Designing a minibinder against a DUF2695 domain-containing protein

The target is a DUF2695 domain-containing protein from Pseudomonadota.

Target sequence: MKTALGSRVAFMKTEDRNRKNAWKAQQRQEAQSAFPLSNVLLESLFQSVETRVENEGCDHTYRFTSGWLSDHQLASTPVLDWLAEHGGFCDCEVVANARDHWEQNK

Starting binder sequence: GNGEEEIILEISPEIREYFEVRLERVEEGKDEKEKKMSPRMREVLLEVKKGVDRGEVNIKESYKKIYYYLLKLAREYYMELLLQ

Computed backbone of the complex, before any changes:
Amino acid sequence: MKTALGSRVAFMKTEDRNRKNAWKAQQRQEAQSAFPLSNVLLESLFQSVETRVENEGCDHTYRFTSGWLSDHQLASTPVLDWLAEHGGFCDCEVVANARDHWEQNK
Amino acid sequence: GNGEEEIILEISPEIREYFEVRLERVEEGKDEKEKKMSPRMREVLLEVKKGVDRGEVNIKESYKKIYYYLLKLAREYYMELLLQ
Repeated sequence: MKTALGSRVAFMKTEDRNRKNAWKAQQRQEAQSAFPLSNVLLESLFQSVETRVENEGCDHTYRFTSGWLSDHQLASTPVLDWLAEHGGFCDCEVVANARDHWEQNK
Repeated sequence: GNGEEEIILEISPEIREYFEVRLERVEEGKDEKEKKMSPRMREVLLEVKKGVDRGEVNIKESYKKIYYYLLKLAREYYMELLLQ
């Protein structure tokens, strides 16, 4: 009796956990499909901007992000739009917010 | 001329619940991202706080993307609580 009840409770918790995991996986897949660059390039972008912000400060524009994109001959608009969608409205916010979104979903 | 156009965004009951849960965390001093908000993000959040009971927020059109980012964060936090 107690074993059967415990098995039923464990079964219900397992199904709930599976639904939560499936939802999280779907959210991650949707996020990944929206990444505007490969993970290698995004890591390079975030590391470069972080270093420049740490050394020179942020002027609350995209100056380092835009410079990196120009240096790599990449179109700015799709990347800047994606960064803004994820809380990156200037270089320090790119590092603080957009990078965090990418790290959680890469 | 050069004045920026303001927009009115409806706050549905669902959106209101997302923001109310997040605003409570901010007021308790437990929201780590609030401490690093830019002045523009903080301005938008203040307008949301003023407008949540009225069911609408009035902001500059250029702040629209900031508003939707804050809404996304609030929704993600709410969904995280549901998954606990």

All structures and binding outcomes here are computed predictions, and none comes from a laboratory measurement.

1. Problem: The starting binder has no reliably modelled placement on the target, so the contacts of its L45, in helix 2, are unknown. Does L to F at position 45 improve or worsen predicted binding? Solution: It improves it, and this variant becomes the reference, the best design so far and the base for further mutations. F45 makes no lasting contact with the target, so the larger aromatic side chain may help by firming up the binder's own fold.

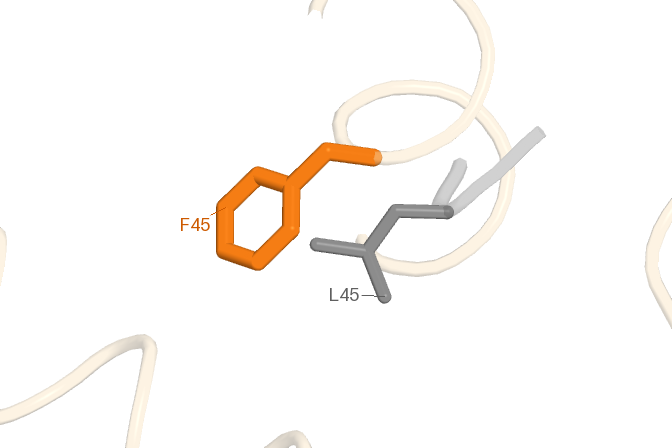
L to F at position 45, with the old side chain gray and the new one orange; target residues, blue in close-ups, are too distant to appear here. Throughout, dashed lines are the polar contacts of just the one model drawn; the text goes by what most predictions agree on, which may be fewer bonds.

2. Problem: The binder's loop residue K36 grazes target A96, and its M79, in helix 3, rests against target W23. How do K to I at position 36 and M to Y at position 79 change predicted binding? Solution: They leave it about as is, and the reference stays. I36 brushes target A96 and N97, while Y79 has no lasting contact. Either the lost packing on W23 matters little, or the mutations offset each other.

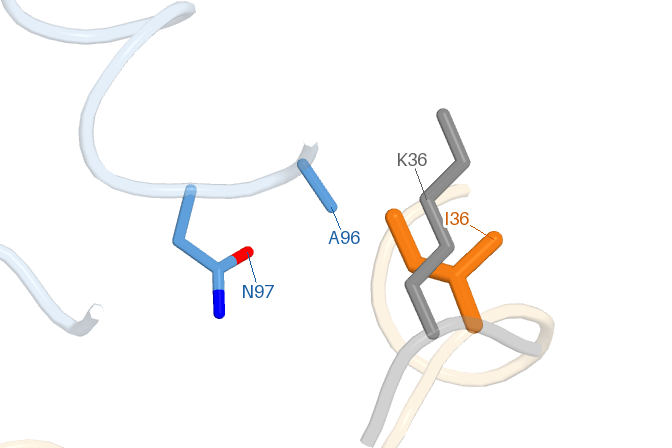
K to I at position 36, beside target A96 and N97.

3. Problem: Neither binder I15, in helix 1, nor N58, in strand 2, steadily touches the target. Is predicted binding worse or better with I to D at position 15 and N to V at position 58? Solution: Better, and both are carried forward. The new residues make no steady contact either, but the binder shifts. Its Y69 gains a hydrogen bond to the backbone of target H86 and packs against N97, and its R40 settles against target H60. Binder S38 loses its hydrogen bond and packing with target E93, and R40 its bond to the target's F89 backbone. The benefit seems indirect and cannot be assigned to either mutation.

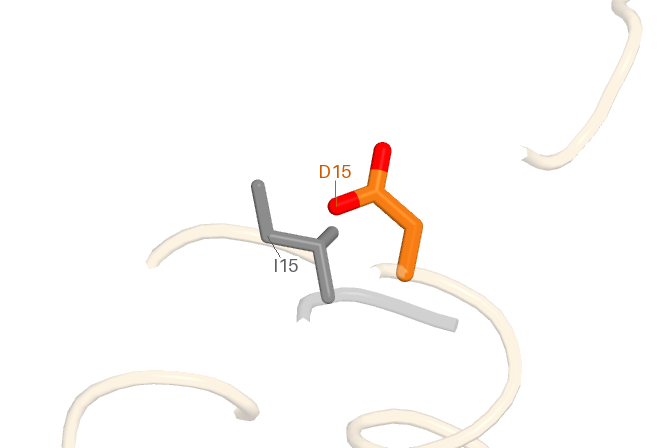
I to D at position 15, with no target residue near enough to draw.

4. Problem: The binder's loop residue S38 lightly touches target E93, A96 and N97, and its M41, in helix 2, grazes N97. Do S to E at position 38 and M to F at position 41 compromise predicted binding? Solution: Yes, severely, and both are dropped. The binder no longer has a reliable placement. Glutamate may be repelled by target E93, or the rigid phenyl ring may fit poorly, but the effects cannot be separated.

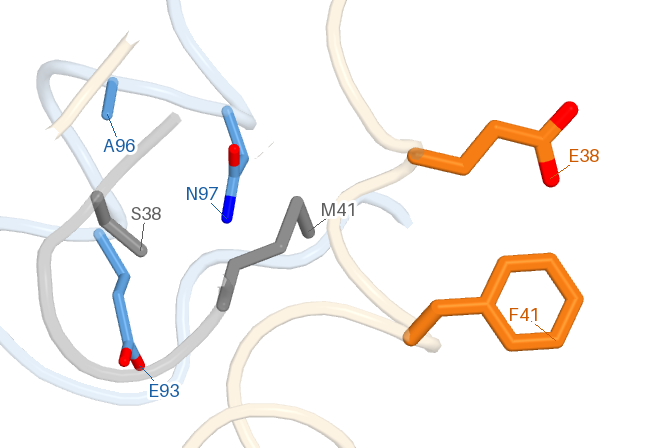
S to E at position 38 and M to F at position 41, overlaid on the earlier pose with target E93, A96 and N97.

5. Problem: Binder R40, in helix 2, lies against target H60 and forms a salt bridge with E93. Binder K72, in helix 3, forms a salt bridge with target E85 and hydrogen-bonds to its backbone. Should we expect R to F at position 40 and K to E at position 72 to boost binding? Solution: No, expect a steep decline, so the reference stands. No dependable complex is modelled. Both mutations remove a positive charge facing an acidic residue, and E72 probably adds repulsion, though either could dominate the loss.

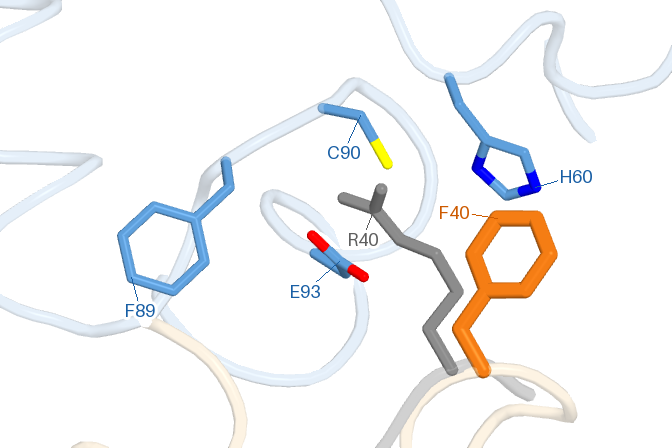
R to F at position 40, overlaid on the earlier pose with target H60, F89, C90 and E93.

6. Problem: Binder K72 engages the side chain and backbone of target E85. What is the likely effect of K to R at position 72? Solution: A loss in predicted binding, so lysine stays. R72 preserves the interactions with E85, but the binder moves. Its Y69 loses the hydrogen bond to target H86, while its S38 and R40 regain bonds to target E93 and the F89 backbone, respectively. Positive charge alone seems insufficient, and the bulkier arginine may seat the helix less well.

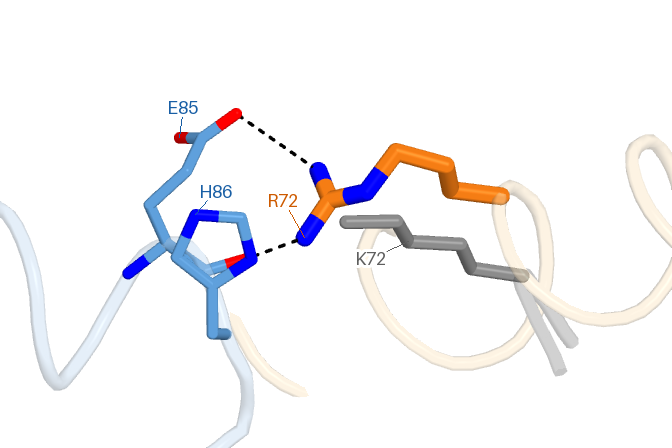
K to R at position 72, beside target E85 and H86.

7. Problem: Binder S38 sits just within reach of target E93, A96 and N97. Does S to D at position 38 improve or worsen predicted binding? Solution: It worsens it and is not kept. D38 presses against target E93, bringing like charges together. The binder shifts, and its K72 gains a hydrogen bond to target H86, but its R40 loses packing on H60 and its Y69 loses the H86 bond and N97 packing. Repulsion is the likely cause, which would also fit the earlier glutamate here.

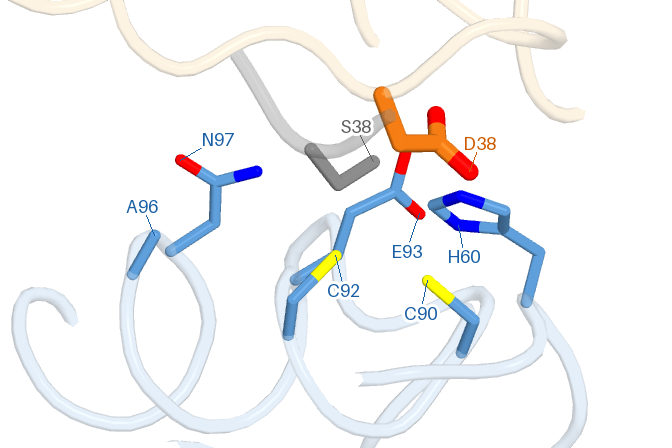
S to D at position 38, among target H60, C90, C92, E93, A96 and N97.

8. Problem: The binder's loop residue K33 forms a salt bridge with target D100. How does K to A at position 33 change binding? Solution: It erodes predicted binding, and K33 is retained. A33 has no lasting contact with the target. A methyl group has neither the reach nor the charge to pair with aspartate, which probably explains the loss.

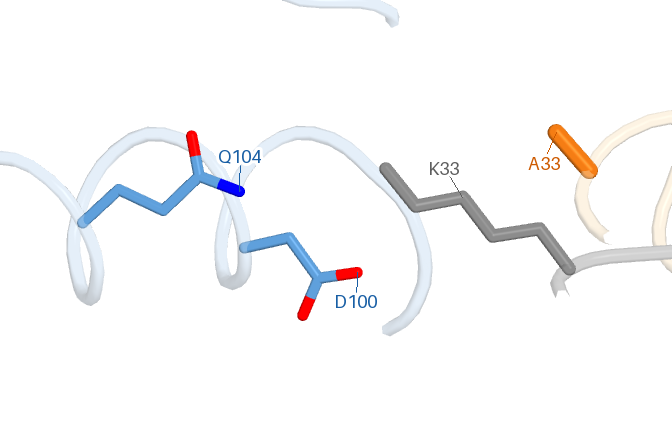
K to A at position 33, with target D100 and Q104.

9. Problem: Binder K36 brushes target A96, and binder K72 pairs with target E85. Is predicted binding worse or better with K to R at position 36 and K to M at position 72? Solution: Worse, so neither is kept. R36 still only brushes A96, and M72 merely grazes target E85 and H86. In the shifted complex, binder S38, M41 and K65 engage target E93, F89 and D81, respectively, while binder R40 loses its H60 packing and Y69 its H86 bond. Uncharged methionine cannot form the salt bridge, a plausible cause, although R36 may contribute.

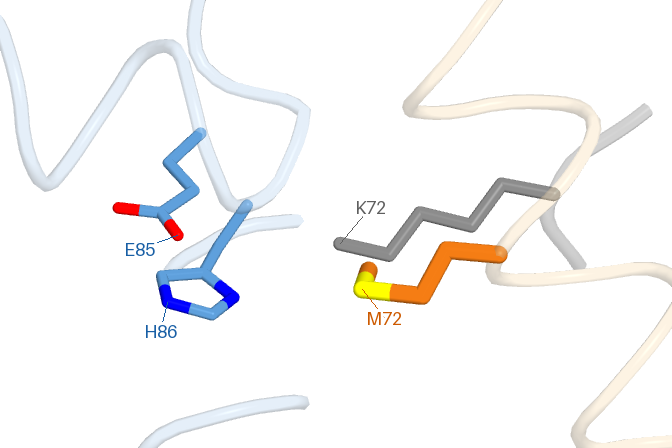
K to M at position 72, beside target E85 and H86.

10. Problem: Binder Y69, in helix 3, lies against target H86, G87, F89 and N97 and hydrogen-bonds to the H86 backbone. Does Y to Q at position 69 compromise predicted binding relative to the reference? Solution: Yes, badly, and tyrosine stays. The variant cannot be placed with confidence. Glutamine can form hydrogen bonds but lacks a broad, flat ring, suggesting that this patch needs aromatic packing.

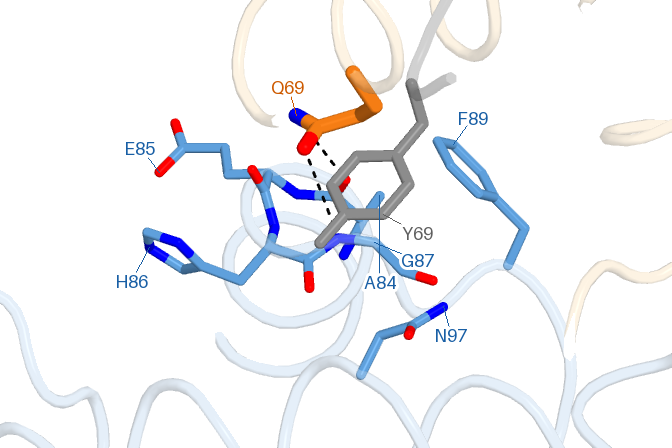
Y to Q at position 69, with target A84, E85, H86, G87, F89 and N97.

11. Problem: The binder's loop residue D31 has no steady contact with the target. Should we expect D to E at position 31 to boost binding? Solution: No, expect a sharp decline, leaving the reference in place. The binder loses its reliable placement, which the contacts do not explain. The shorter aspartate may help shape the loop.

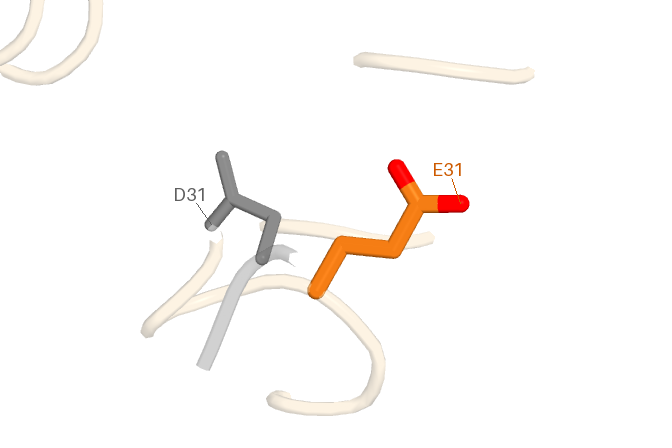
D to E at position 31, overlaid on the earlier pose, with no target residue in range.

12. Problem: Binder E5 and I11 are loop residues without lasting target contacts. What is the likely effect of E to K at position 5 and I to L at position 11? Solution: A gain in predicted binding, and both join the reference. Neither K5 nor L11 steadily touches the target, so the contacts show neither why the pair helps nor which mutation matters.

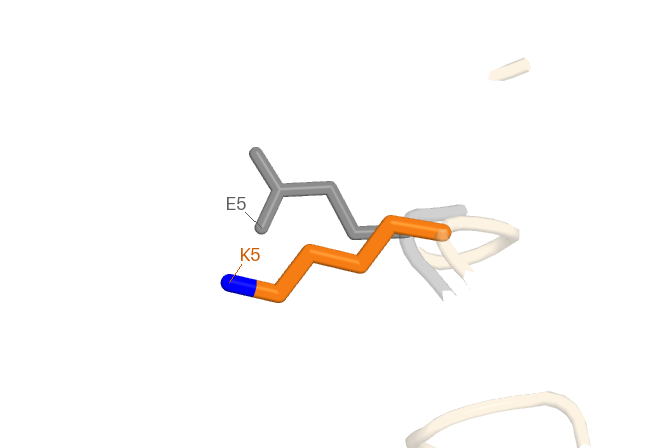
E to K at position 5, with no target residue near enough to draw.

13. Problem: Binder R40 rests on target H60 and pairs with E93, while binder L83, in helix 3, rests on target W23. Do R to I at position 40 and L to W at position 83 improve or worsen predicted binding? Solution: They worsen it and are dropped. W83 still packs against W23, but I40 only grazes H60 and forms no salt bridge. The binder shifts: its S38 engages target E93 and its M41 meets F89, while its I66 leaves E93 and its Y69 loses the H86 bond and N97 packing. Losing arginine's long, polar side chain may be responsible, but W83 cannot be excluded.

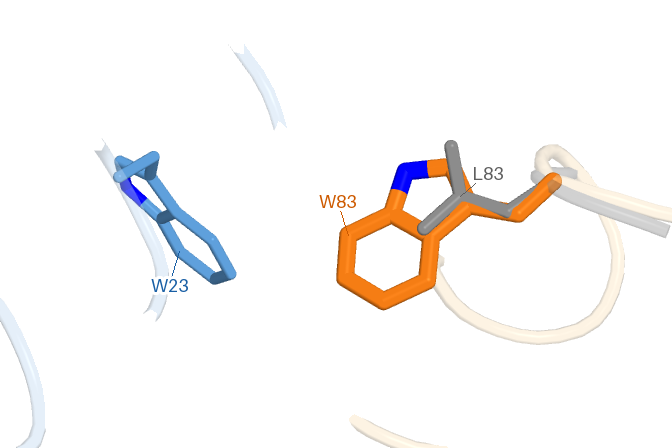
L to W at position 83, beside target W23, with the old binder overlaid on the new pose.

14. Problem: Binder Y68, in helix 3, makes no steady target contact. How does Y to K at position 68 change binding? Solution: It greatly erodes predicted binding, so Y68 stays. K68 makes no steady contact either. Binder S38 and K72 gain hydrogen bonds to target E93 and H86, respectively, but binder R40 loses packing on H60, I66 its packing on E93, and Y69 its H86 bond. The ring at 68 may support the binding surface from within the binder.

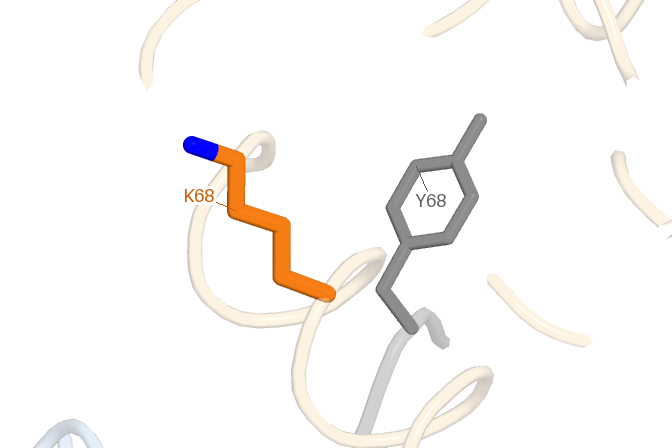
Y to K at position 68, with no target residue in range.

15. Problem: Binder R40 contacts target H60 and E93, and binder Y69 covers target H86, G87, F89 and N97. Is predicted binding worse or better with R to I at position 40 and Y to K at position 69? Solution: Far worse, and the reference is unchanged. No trustworthy complex emerges. This fits a need for the ring at 69, though I40 may share the blame.

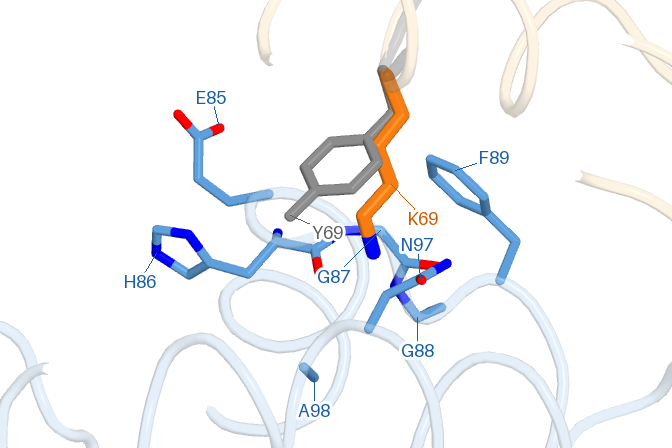
Y to K at position 69, overlaid on the earlier pose, with target residues including H86, G87, F89 and N97.

16. Problem: The binder's loop residue E34 has no lasting target contact. Does E to P at position 34 compromise predicted binding relative to the reference? Solution: No, it is a large improvement and becomes the new reference. P34 only brushes target N97, but the binder repositions. Its K35 bonds through the backbone to N97 and packs against target D100, and its K33 trades the D100 salt bridge for a hydrogen bond to target Q104. Binder R40 gives up its H60 packing and E93 salt bridge. Proline restricts the backbone and probably holds the loop in a useful shape; removing a negative charge near an acidic surface may also help.

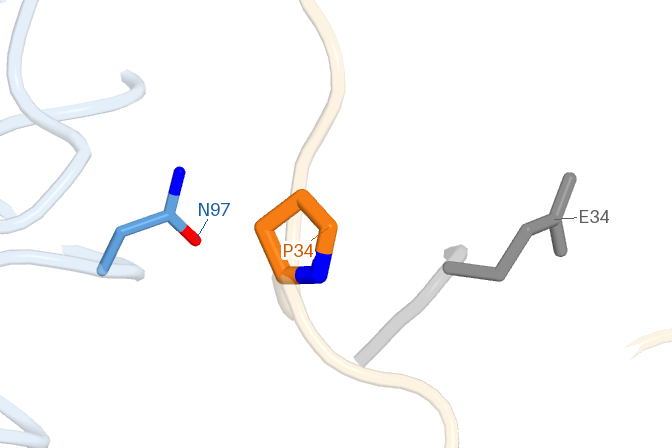
E to P at position 34, beside target N97, with the old binder overlaid on the new pose.

17. Problem: In the same binder loop, K30 has no steady target contact and P34 grazes target N97. Should we expect K to R at position 30 and P to Y at position 34 to boost binding? Solution: No, expect a large decline, so neither is kept. Neither new residue holds a target contact. The binder shifts and its R40 regains the salt bridge to target E93, but its K33 loses the Q104 bond and its K35 loses the N97 bond and D100 packing. This reversal points to the missing proline, although R30 is not tested alone.

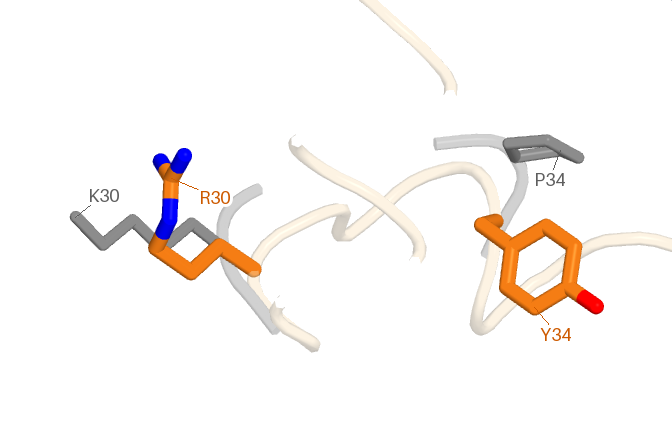
P to Y at position 34 and K to R at position 30, with the old binder overlaid on the new pose and no target residue in range.

18. Problem: Binder K33 now hydrogen-bonds to target Q104. What is the likely effect of K to H at position 33? Solution: A large loss in predicted binding, so lysine stays. H33 has no lasting contact, binder K35 loses its bond to target N97 and packing on D100, and binder S38 comes off target H60. As with alanine, a shorter, largely uncharged side chain seems unable to tether this loop to the target.

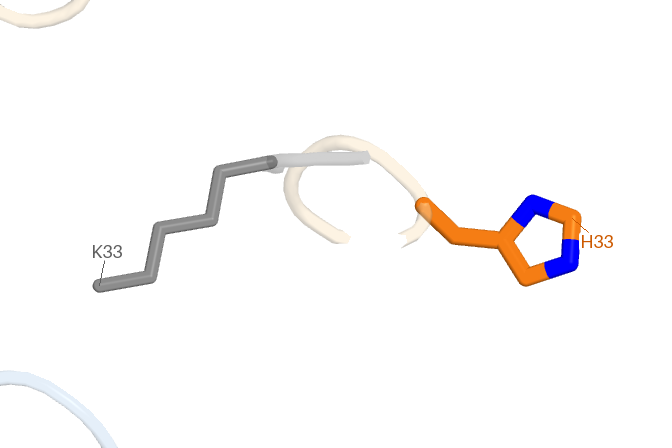
K to H at position 33, with the old binder overlaid on the new pose and no target residue near enough to draw.

19. Problem: Binder M41 lies against target F89 and E93, and binder Y69 against target H86, G87 and F89. Do M to R at position 41 and Y to R at position 69 improve or worsen predicted binding? Solution: They worsen it greatly and are dropped. The binder has no reliable placement. Charged side chains probably suit the nonpolar ring of target F89 poorly, though the share of each mutation is unknown.

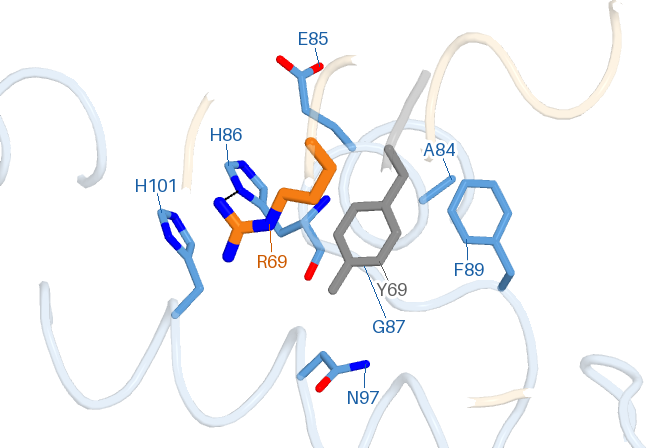
Y to R at position 69, with target residues including H86, G87, F89 and N97.

The best design overall is variant 16, predicted to bind far better than the start. It carries E to K at position 5, I to L at position 11, I to D at position 15, E to P at position 34, L to F at position 45 and N to V at position 58.

Final binder sequence: GNGEKEIILELSPEDREYFEVRLERVEEGKDEKPKKMSPRMREVFLEVKKGVDRGEVVIKESYKKIYYYLLKLAREYYMELLLQ

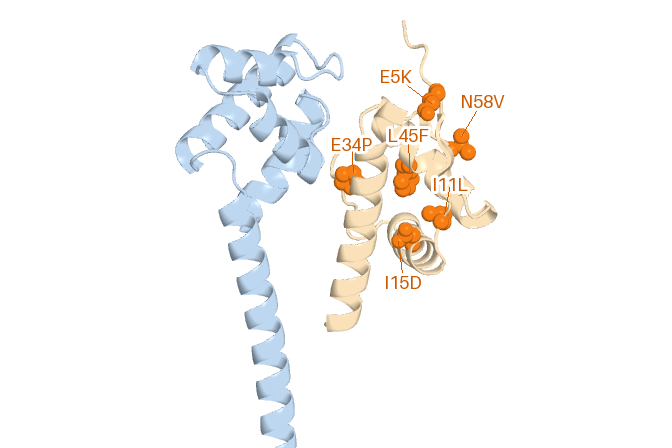
The whole final complex, with the target pale blue, the binder pale orange and side chains that differ from the start as orange spheres.

The predictions favor a binder that surrounds target F89 with aromatic and nonpolar surface. Binder Y69 lies across target H86, G87 and F89, and every variant replacing it fares far worse. Binder M41, I66 and K65 also pack against F89, while L83 rests on target W23. Lysines suit the acidic residues nearby: binder K65 pairs with target D81, and K72, favored over arginine, bonds to the backbone of target E85.

They also favor a well-shaped binder loop, with proline at 34 and a long lysine at 33 reaching target Q104. The backbones of binder K35 and K36 bond to target N97, with K35 pairing with D100 and K36 lying on C92 and A96. A small, neutral serine at 38 hydrogen-bonds to target E93 and, with binder P39, packs against H60. Binder R40 bonds to the backbones of target H60 and F89, so its earlier salt bridge appears dispensable.

The predictions disfavor an acidic residue at binder position 38, shorter side chains at 33 and loss of the ring at 69. Variants that remove the positive charge at 40 or 72 also fare worse, though always alongside another mutation. Binder positions without steady target contacts matter too: the predictions favor phenylalanine at 45 and keeping D31 and Y68.